# Mutations at a two-helix binder's interface with a sugar-phosphate isomerase

## The target surface and the starting design

The binder covers a patch of the target where nonpolar strand residues lie among charged and polar loops. The target is an RpiB/LacA/LacB family sugar-phosphate isomerase, possibly one domain of it. Nothing here was measured in the laboratory: the structures and the effects on binding are all computational predictions.

Target sequence: MKDDLTIPKTIHVEGIEVPIGSHESKKIVIGADHRGFGYKNSVIEALKYKNYQLIDVGTFSSARCDYPAISNEIGRLVSEDYYYNTVGIGICGSGIGILIPASKYRGVYSARCLTPQEAAASRKHNNTNVLGIGADSVGLETALAIVDIWLTTPFYSSPSDEPYLKRFVQTAKLETAIIKS

Starting minibinder sequence: MTPEERRERRRQAEEMLRWLTQQGVVLTAEEYRKLQAIVDNGYFEELQRLRREGAEAVAAYIRAQ

Co-folded model of the target and the binder:
Amino acid sequence: MKDDLTIPKTIHVEGIEVPIGSHESKKIVIGADHRGFGYKNSVIEALKYKNYQLIDVGTFSSARCDYPAISNEIGRLVSEDYYYNTVGIGICGSGIGILIPASKYRGVYSARCLTPQEAAASRKHNNTNVLGIGADSVGLETALAIVDIWLTTPFYSSPSDEPYLKRFVQTAKLETAIIKS
Amino acid sequence: MTPEERRERRRQAEEMLRWLTQQGVVLTAEEYRKLQAIVDNGYFEELQRLRREGAEAVAAYIRAQ
């Protein structure tokens, strides 16, 4: 178990290194604009005393702010972690805008989730590593459940998940081809 | 720095971040970069010693860099 805490488990498929398993005990980069500020603080409080590593990229007050700088930090930090031990949570009004600049970074696979069921699906089917939450779209209790389910749902946990792995690899191959061009 | 040294420095920084979080201290991205620099410069044992004084002492040391 100690060895697993330093490097998440990966498998190598058709030239693609694929992180598998849950996001439990990973480094979480969390950010929000002013609309998500209160929700961000509540998520941080819920996770503080668990076995996660937290980095808060802002905002740090309820004063109006623009989400692209915050989203950029999320994307950069997730993308630069070659050991797949960093994931992101972004919170804005809708949960959509906070994901767009982050998604410009290679290796970012993002989903905006309105329900715990969508959070589970985004992990099980799509191996997402950045979660978007809309503070104007869901209540706080729902947002906390979304975060918990997203962090704990594993990718590729049984043979029946093989089609999801295949499609993830196909997507990763497209990213490689586009970046090299 | 060798790949092995880079992996160890990363592990050290992440372990310290985890401990700080467990103690209720959440770093900003800039503060985490400072932690990484402290570890990269070979001062991880100083951080470990400061843990005996508490998470706020460790955080203050990081922030002063």
């Amino acid at each position: 178990m100690k060895d697993d805490l330093t490097i998440p488990k990966t498998i190598h498929v058709e030239g693609i290194e694929v992180p598998i398993g849950s996001h439990e005990s990973k480094k979480i980069v969390i950010g929000a604009d002013h609309r998500g500020f209160g929700y961000k603080n509540s998520v941080i409080e819920a996770l503080k005393y668990k076995n996660y590593q937290l980095i808060d990229v802002g905002t740090f007050s309820s004063a109006r702010c623009d989400y692209p700088a915050i989203s950029n930090e999320i994307g950069r930090l997730v993308s630069e972690d070659y050991y797949y031990n960093t994931v992101g949570i972004g919170i804005c009004g809708s949960g959509i805008g906070i994901l767009i600049p982050a998604s410009k970074y290679r290796g970012v696979y993002s989903a905006r989730c309105l329900t715990p069921q969508e959070a589970a699906a985004s992990r099980k089917h799509n191996n997402t590593n950045v979660l978007g939450i809309g503070a104007d779209s869901v209540g706080l209790e729902t947002a906390l459940a979304i975060v918990d389910i997203w962090l704990t749902t594993p990718f590729y946990s049984s043979p029946s998940d093989e089609p999801y792995l295949k499609r993830f690899v196909q997507t990763a191959k497209l990213e490689t081809a586009i970046i090299k061009s | 720095m060798t790949p092995e040294e880079r992996r160890e420095r990363r592990r050290q920084a992440e372990e310290m971040l985890r401990w700080l979080t467990q103690q209720g201290v959440v770093l900003t991205a800039e503060e985490y970069r400072k932690l990484q620099a402290i570890v990269d410069n070979g001062y991880f044992e100083e951080l470990q010693r400061l843990r005996r004084e508490g998470a706020e002492a460790v955080a203050a040391y990081i922030r002063a860099q």

On the target, strand residues K27, Q53, L54, I55 and D56 form the middle of the patch. Loop residues surround them, including S25, K48, N51, F60, D81, Y83 and N85. The patch therefore offers nonpolar side chains, charges of both signs and exposed backbone.

The binder meets it with helix 1, a loop and the start of helix 2. In helix 1, E14 forms a salt bridge with target K27, L17 rests against target K27, Q53 and I55, and R18 hydrogen-bonds to the backbone of target S25. In the loop, the backbone of G24 hydrogen-bonds to target K48. Each mutant below carries one mutation and is compared with the parent sequence, the best design up to that point.

## R10K

The R10K mutation, in helix 1, leaves predicted binding unchanged, and the parent sequence stays as it was. R10 forms a salt bridge with target D81, lies against target Y83 and hydrogen-bonds to the backbone of target T6. K10 keeps the first two contacts but loses the third, and it sits near the like-charged target K27. Binder E14 also loses its hydrogen bond to target N85. Lysine keeps the positive charge, which may be why the change costs little.

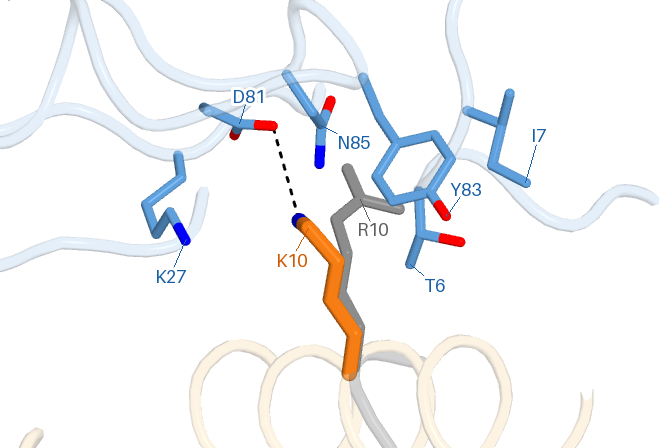
Close-up of R10K, with the old side chain in gray, the new one in orange and target residues T6, I7, K27, D81, Y83 and N85 in blue. In every panel, a dashed line is a polar contact in that particular model; the text counts only contacts that most of the models share.

## R11K

With R11K, also in helix 1, the mutant comes out level with the parent sequence in the prediction and is not carried forward. R11 has only marginal contact with target T6, whereas K11 forms a salt bridge with target D4. The new charge pair brings no predicted gain, perhaps because it is exposed to water, where such pairs often add little.

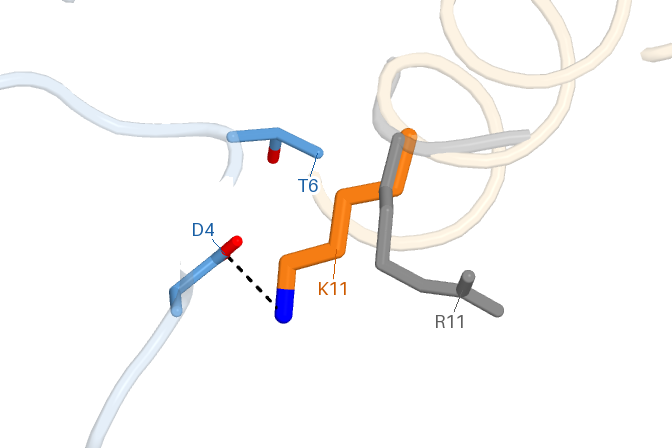
Close-up of R11K with target residues D4 and T6.

## T28L

The T28L mutation, in the loop before helix 2, is predicted to weaken binding, so the parent sequence is kept. T28 sits against target F60. L28 keeps that contact and adds one with target D56, while the backbone of neighboring A29 gains a hydrogen bond with the backbone of D56. The contact list grows, yet the prediction worsens. One possible reason is that leucine places a larger nonpolar side chain beside a charged aspartate.

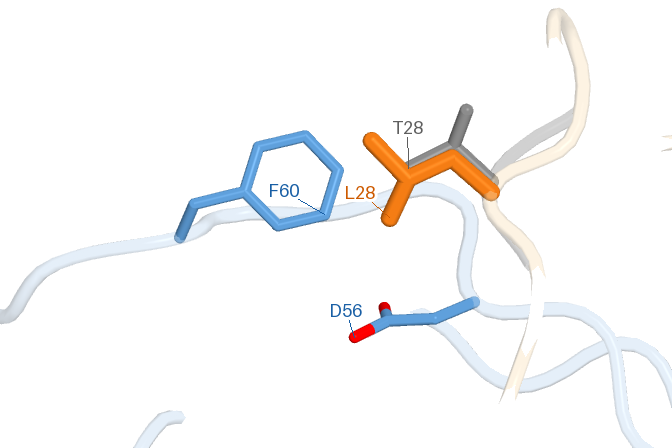
Close-up of T28L with target residues D56 and F60.

## Y32T

Y32T, in helix 2, is predicted to diminish binding greatly, and the mutation is dropped. Y32 lies against target K27 and I55 and hydrogen-bonds to K27. For T32 the model finds no placement on the target that it trusts, so there are no reliable new contacts to compare. Threonine is much smaller and has no aromatic ring, so it probably cannot cover the same surface.

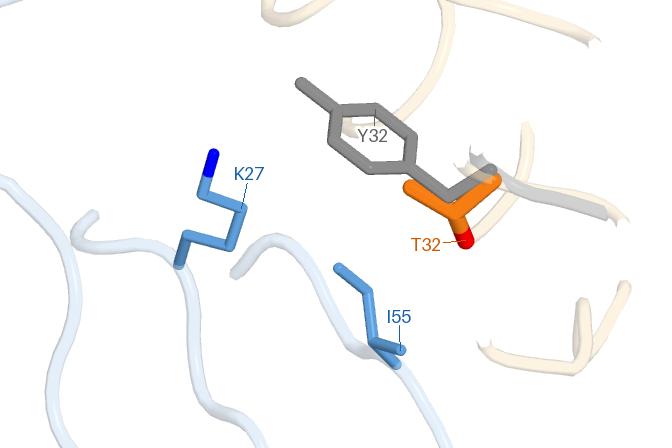
Close-up of Y32T, laid onto the earlier design's pose, with target residues K27 and I55.

## L27H

The mutant with L27H, in the loop, falls far behind in the prediction, and the parent sequence is unchanged. L27 is held to the target through a hydrogen bond between its backbone and that of target D56; its side chain has no listed contact. With H27 the predicted complex is no longer reliable. The contacts do not explain why, though a polar side chain may suit this part of the binder less well than a nonpolar one.

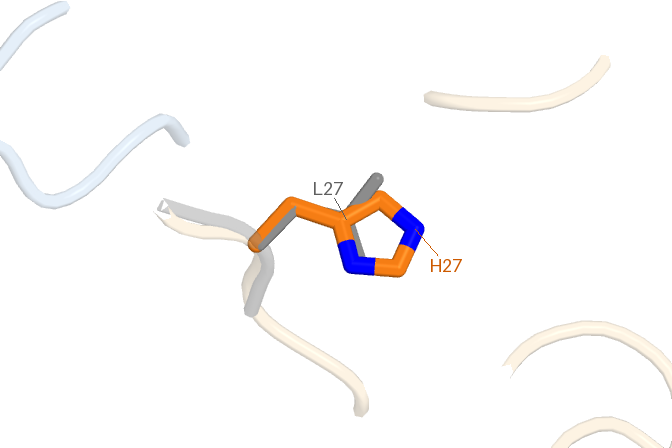
Close-up of L27H, where no target residue is close enough to be drawn.

## R10F

R10F returns to helix 1, and predicted binding is again about the same; the mutation is not kept. F10 gives up the salt bridge with target D81 and the hydrogen bond to the backbone of T6. It keeps target Y83 and adds contacts with target I7 and N85. Elsewhere, binder R18 gains a hydrogen bond to target N51, and V26 reaches target I55. Nonpolar and aromatic contact may make up for the lost charge.

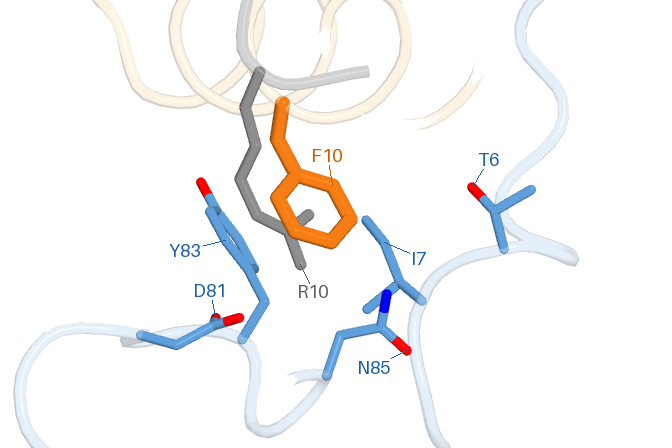
Close-up of R10F with target residues T6, I7, D81, Y83 and N85.

## V26T

The V26T mutation, in the loop, makes the design much less likely to bind, by the model, and the parent sequence remains. V26 nestles against target K48 and L54. T26 keeps L54 but loses K48. The two side chains are similar in size, so the likelier cause is polarity: threonine brings a hydroxyl group to a place where valine offers only nonpolar surface.

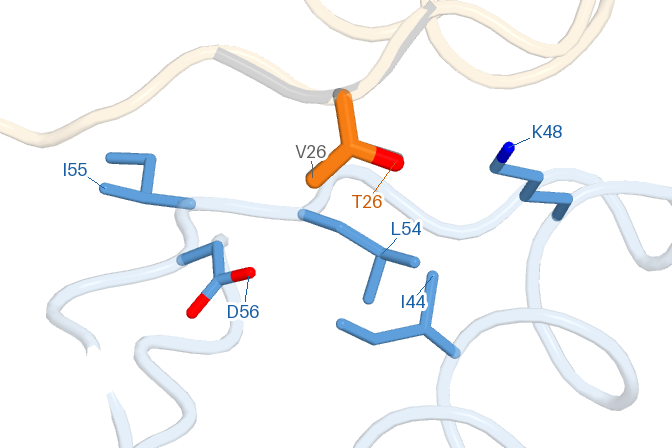
Close-up of V26T with target residues I44, K48, L54, I55 and D56.

## Y32N

Y32N revisits helix 2 and ranks level with the parent sequence in the prediction, so nothing is carried forward. N32 keeps target I55 but loses both the contact and the hydrogen bond with target K27. Binder E14 gains a contact with target Q53, which may offset part of the loss. Asparagine, like threonine, is small and lacks a ring, so these features alone cannot account for the poor result of Y32T. The contacts do not settle the difference.

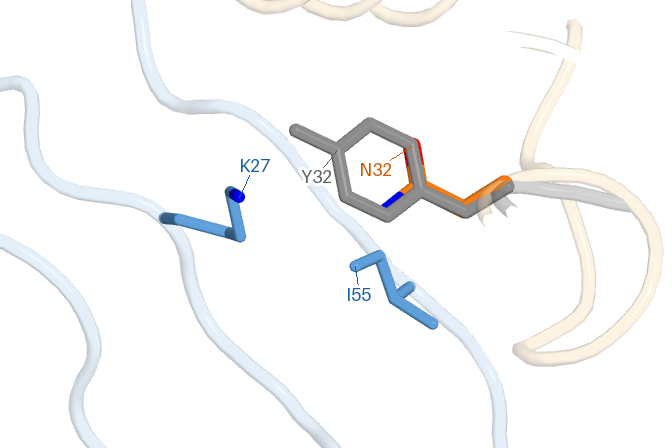
Close-up of Y32N with target residues K27 and I55.

## E8L

E8L, in helix 1, leaves predicted binding essentially where it was, and the mutation is not adopted. Neither E8 nor L8 has a lasting contact with the target. Two contacts appear elsewhere: binder E14 with target Q53, and a hydrogen bond from R18 to target N51. Position 8 probably matters little because it does not take part in the interface.

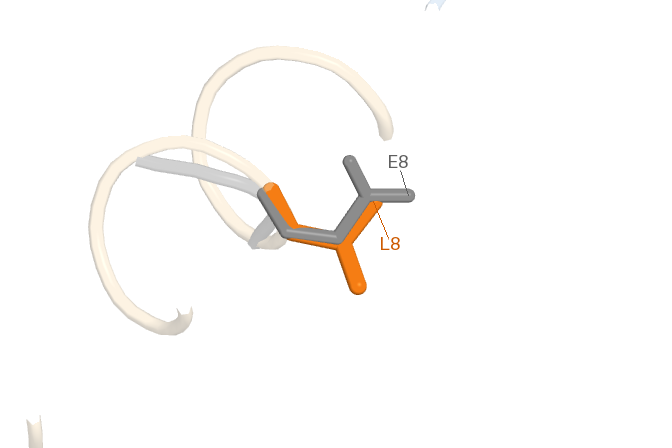
Close-up of E8L, where no target residue is close enough to be drawn.

## Y32W

With Y32W, in helix 2, predicted binding is improved, and the mutation joins the parent sequence. W32 stays against target K27 and I55 but gives up tyrosine's hydrogen bond to K27. Binder V26 also gains contact with target I55. Tryptophan's larger aromatic surface suits both a nonpolar isoleucine and a positively charged lysine, which may outweigh the lost hydrogen bond.

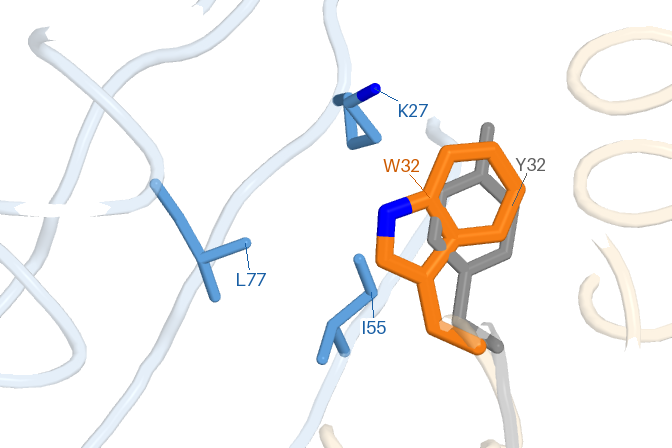
Close-up of Y32W with target residues K27, I55 and L77.

## A29N

A29N, at the start of helix 2, is tested in the parent sequence that now carries W32, and it is predicted to weaken binding severely. It is not kept. A29 sits close to target I55, D56, V57, E73 and L77, touching each only lightly. With N29 the model cannot place the binder reliably. Asparagine is larger and more polar than alanine, so it may crowd a close-fitting and partly nonpolar spot.

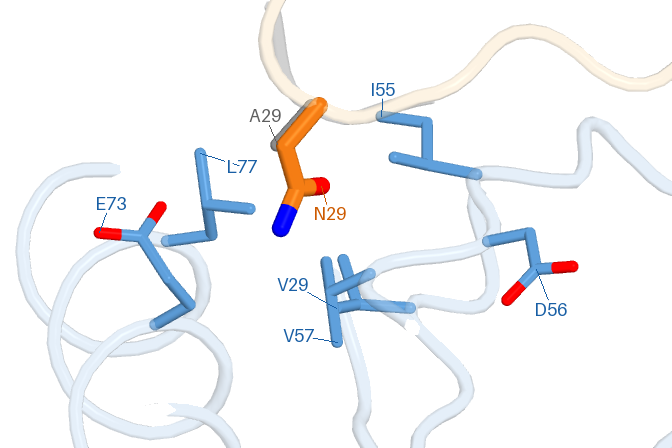
Close-up of A29N, laid onto the earlier design's pose, with target residues V29, I55, D56, V57, E73 and L77.

## R7K

The R7K mutation, near the start of helix 1, makes no real difference to predicted binding, and the parent sequence stands. R7 lies against target I7 and Y83; K7 keeps only Y83. Both side chains are long and positively charged, which may explain why the swap is tolerated.

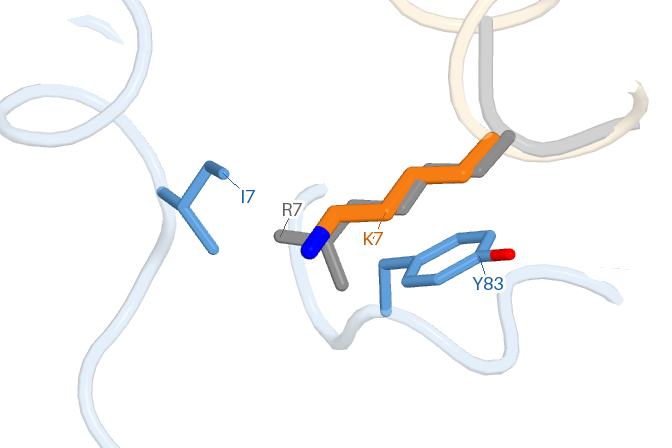
Close-up of R7K with target residues I7 and Y83.

## R10N

R10N is predicted to bind about as well as the parent sequence, which is retained. In this parent, R10 pairs with target D81, lies near the like-charged K27 and touches Y83. N10 keeps only Y83. Losing the attraction to D81 also removes the repulsion from K27, and the two effects may roughly cancel.

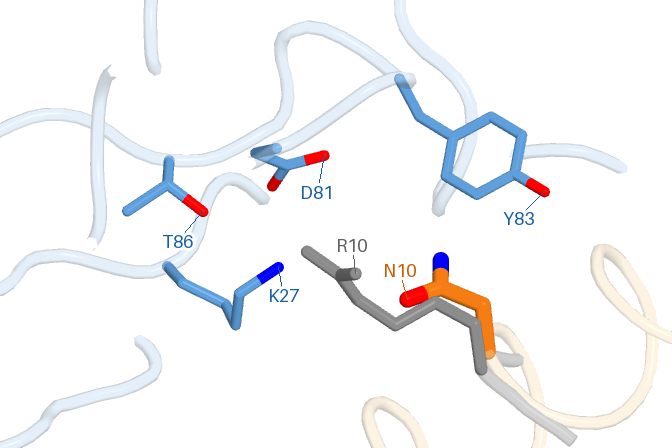
Close-up of R10N with target residues K27, D81, Y83 and T86.

## T21L

The mutant with T21L, in helix 1, is far behind the parent sequence in the prediction, and the mutation is discarded. T21 touches target K48, Y52, Q53 and L54, and its side chain hydrogen-bonds to the backbone of L54. L21 yields no dependable predicted complex. Leucine cannot form that hydrogen bond and is also bulkier; either property could be responsible.

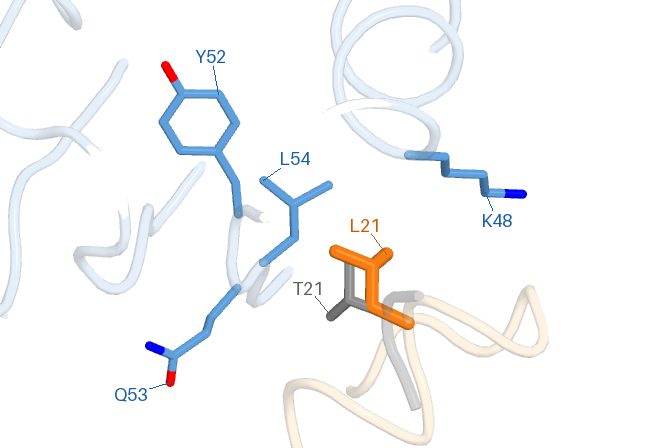
Close-up of T21L with target residues K48, Y52, Q53 and L54.

## Q22N

Q22N, at the next position in helix 1, is predicted to strengthen binding, and the mutation is carried forward. Q22 makes one hydrogen bond, to target N51. N22 lies against target Y49 and N51 and hydrogen-bonds to the backbone of K50 and N51, while binder R18 also comes to rest on N51. The shorter amide side chain probably fits this polar loop more closely.

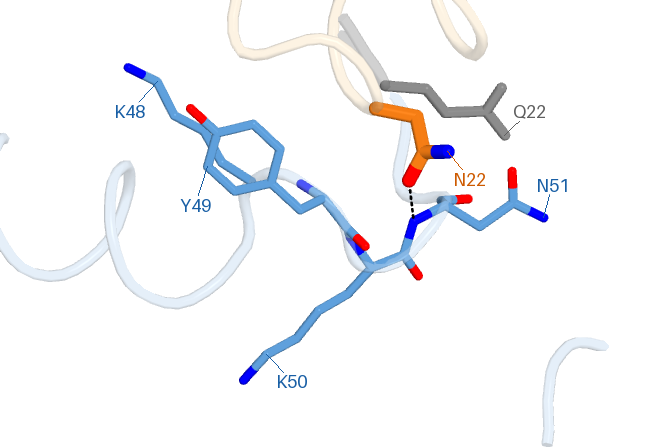
Close-up of Q22N with target residues K48, Y49, K50 and N51.

## The final design

The best design overall carries Y32W and Q22N, and it is predicted to bind far better than the starting design. The model is confident in its interface.

Final minibinder sequence: MTPEERRERRRQAEEMLRWLTNQGVVLTAEEWRKLQAIVDNGYFEELQRLRREGAEAVAAYIRAQ

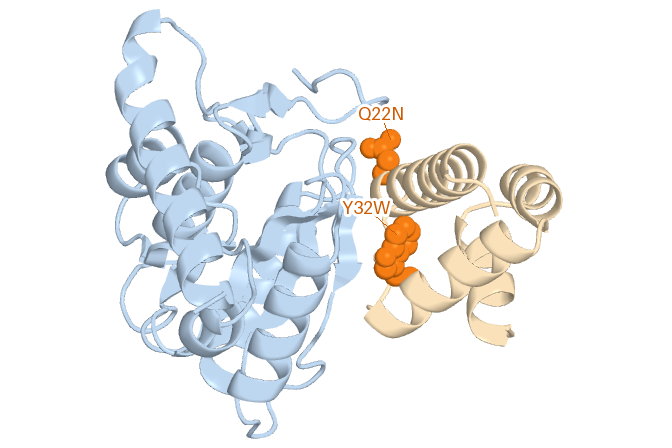
The whole final complex, with the target in pale blue, the binder in pale orange and the side chains that differ from the start shown as orange spheres.

## What this target wants from a binder

The predictions favor a broad aromatic side chain at binder position 32, over target K27 and I55. Tryptophan comes out ahead of tyrosine there; asparagine matches tyrosine but threonine does not, so small polar residues are an uncertain choice.

At position 22, a short amide suits the polar target loop around Y49, K50 and N51. At position 21, threonine is worth keeping for its hydrogen bond to the backbone of L54, and leucine is best avoided.

The loop and the start of helix 2 appear least forgiving. The predictions favor nonpolar valine at 26, leucine at 27 and small alanine at 29; the polar replacements tried there all fare much worse. Threonine at 28 is preferred to leucine, even though leucine makes more contacts.

The outer part of helix 1 looks tolerant. Position 10 accepts charged, aromatic and polar side chains beside target Y83, and the single changes tried at 7, 8 and 11 have little predicted effect. E14, L17, R18 and G24 make contacts in both the starting and final designs, but they were never mutated, so their importance remains untested.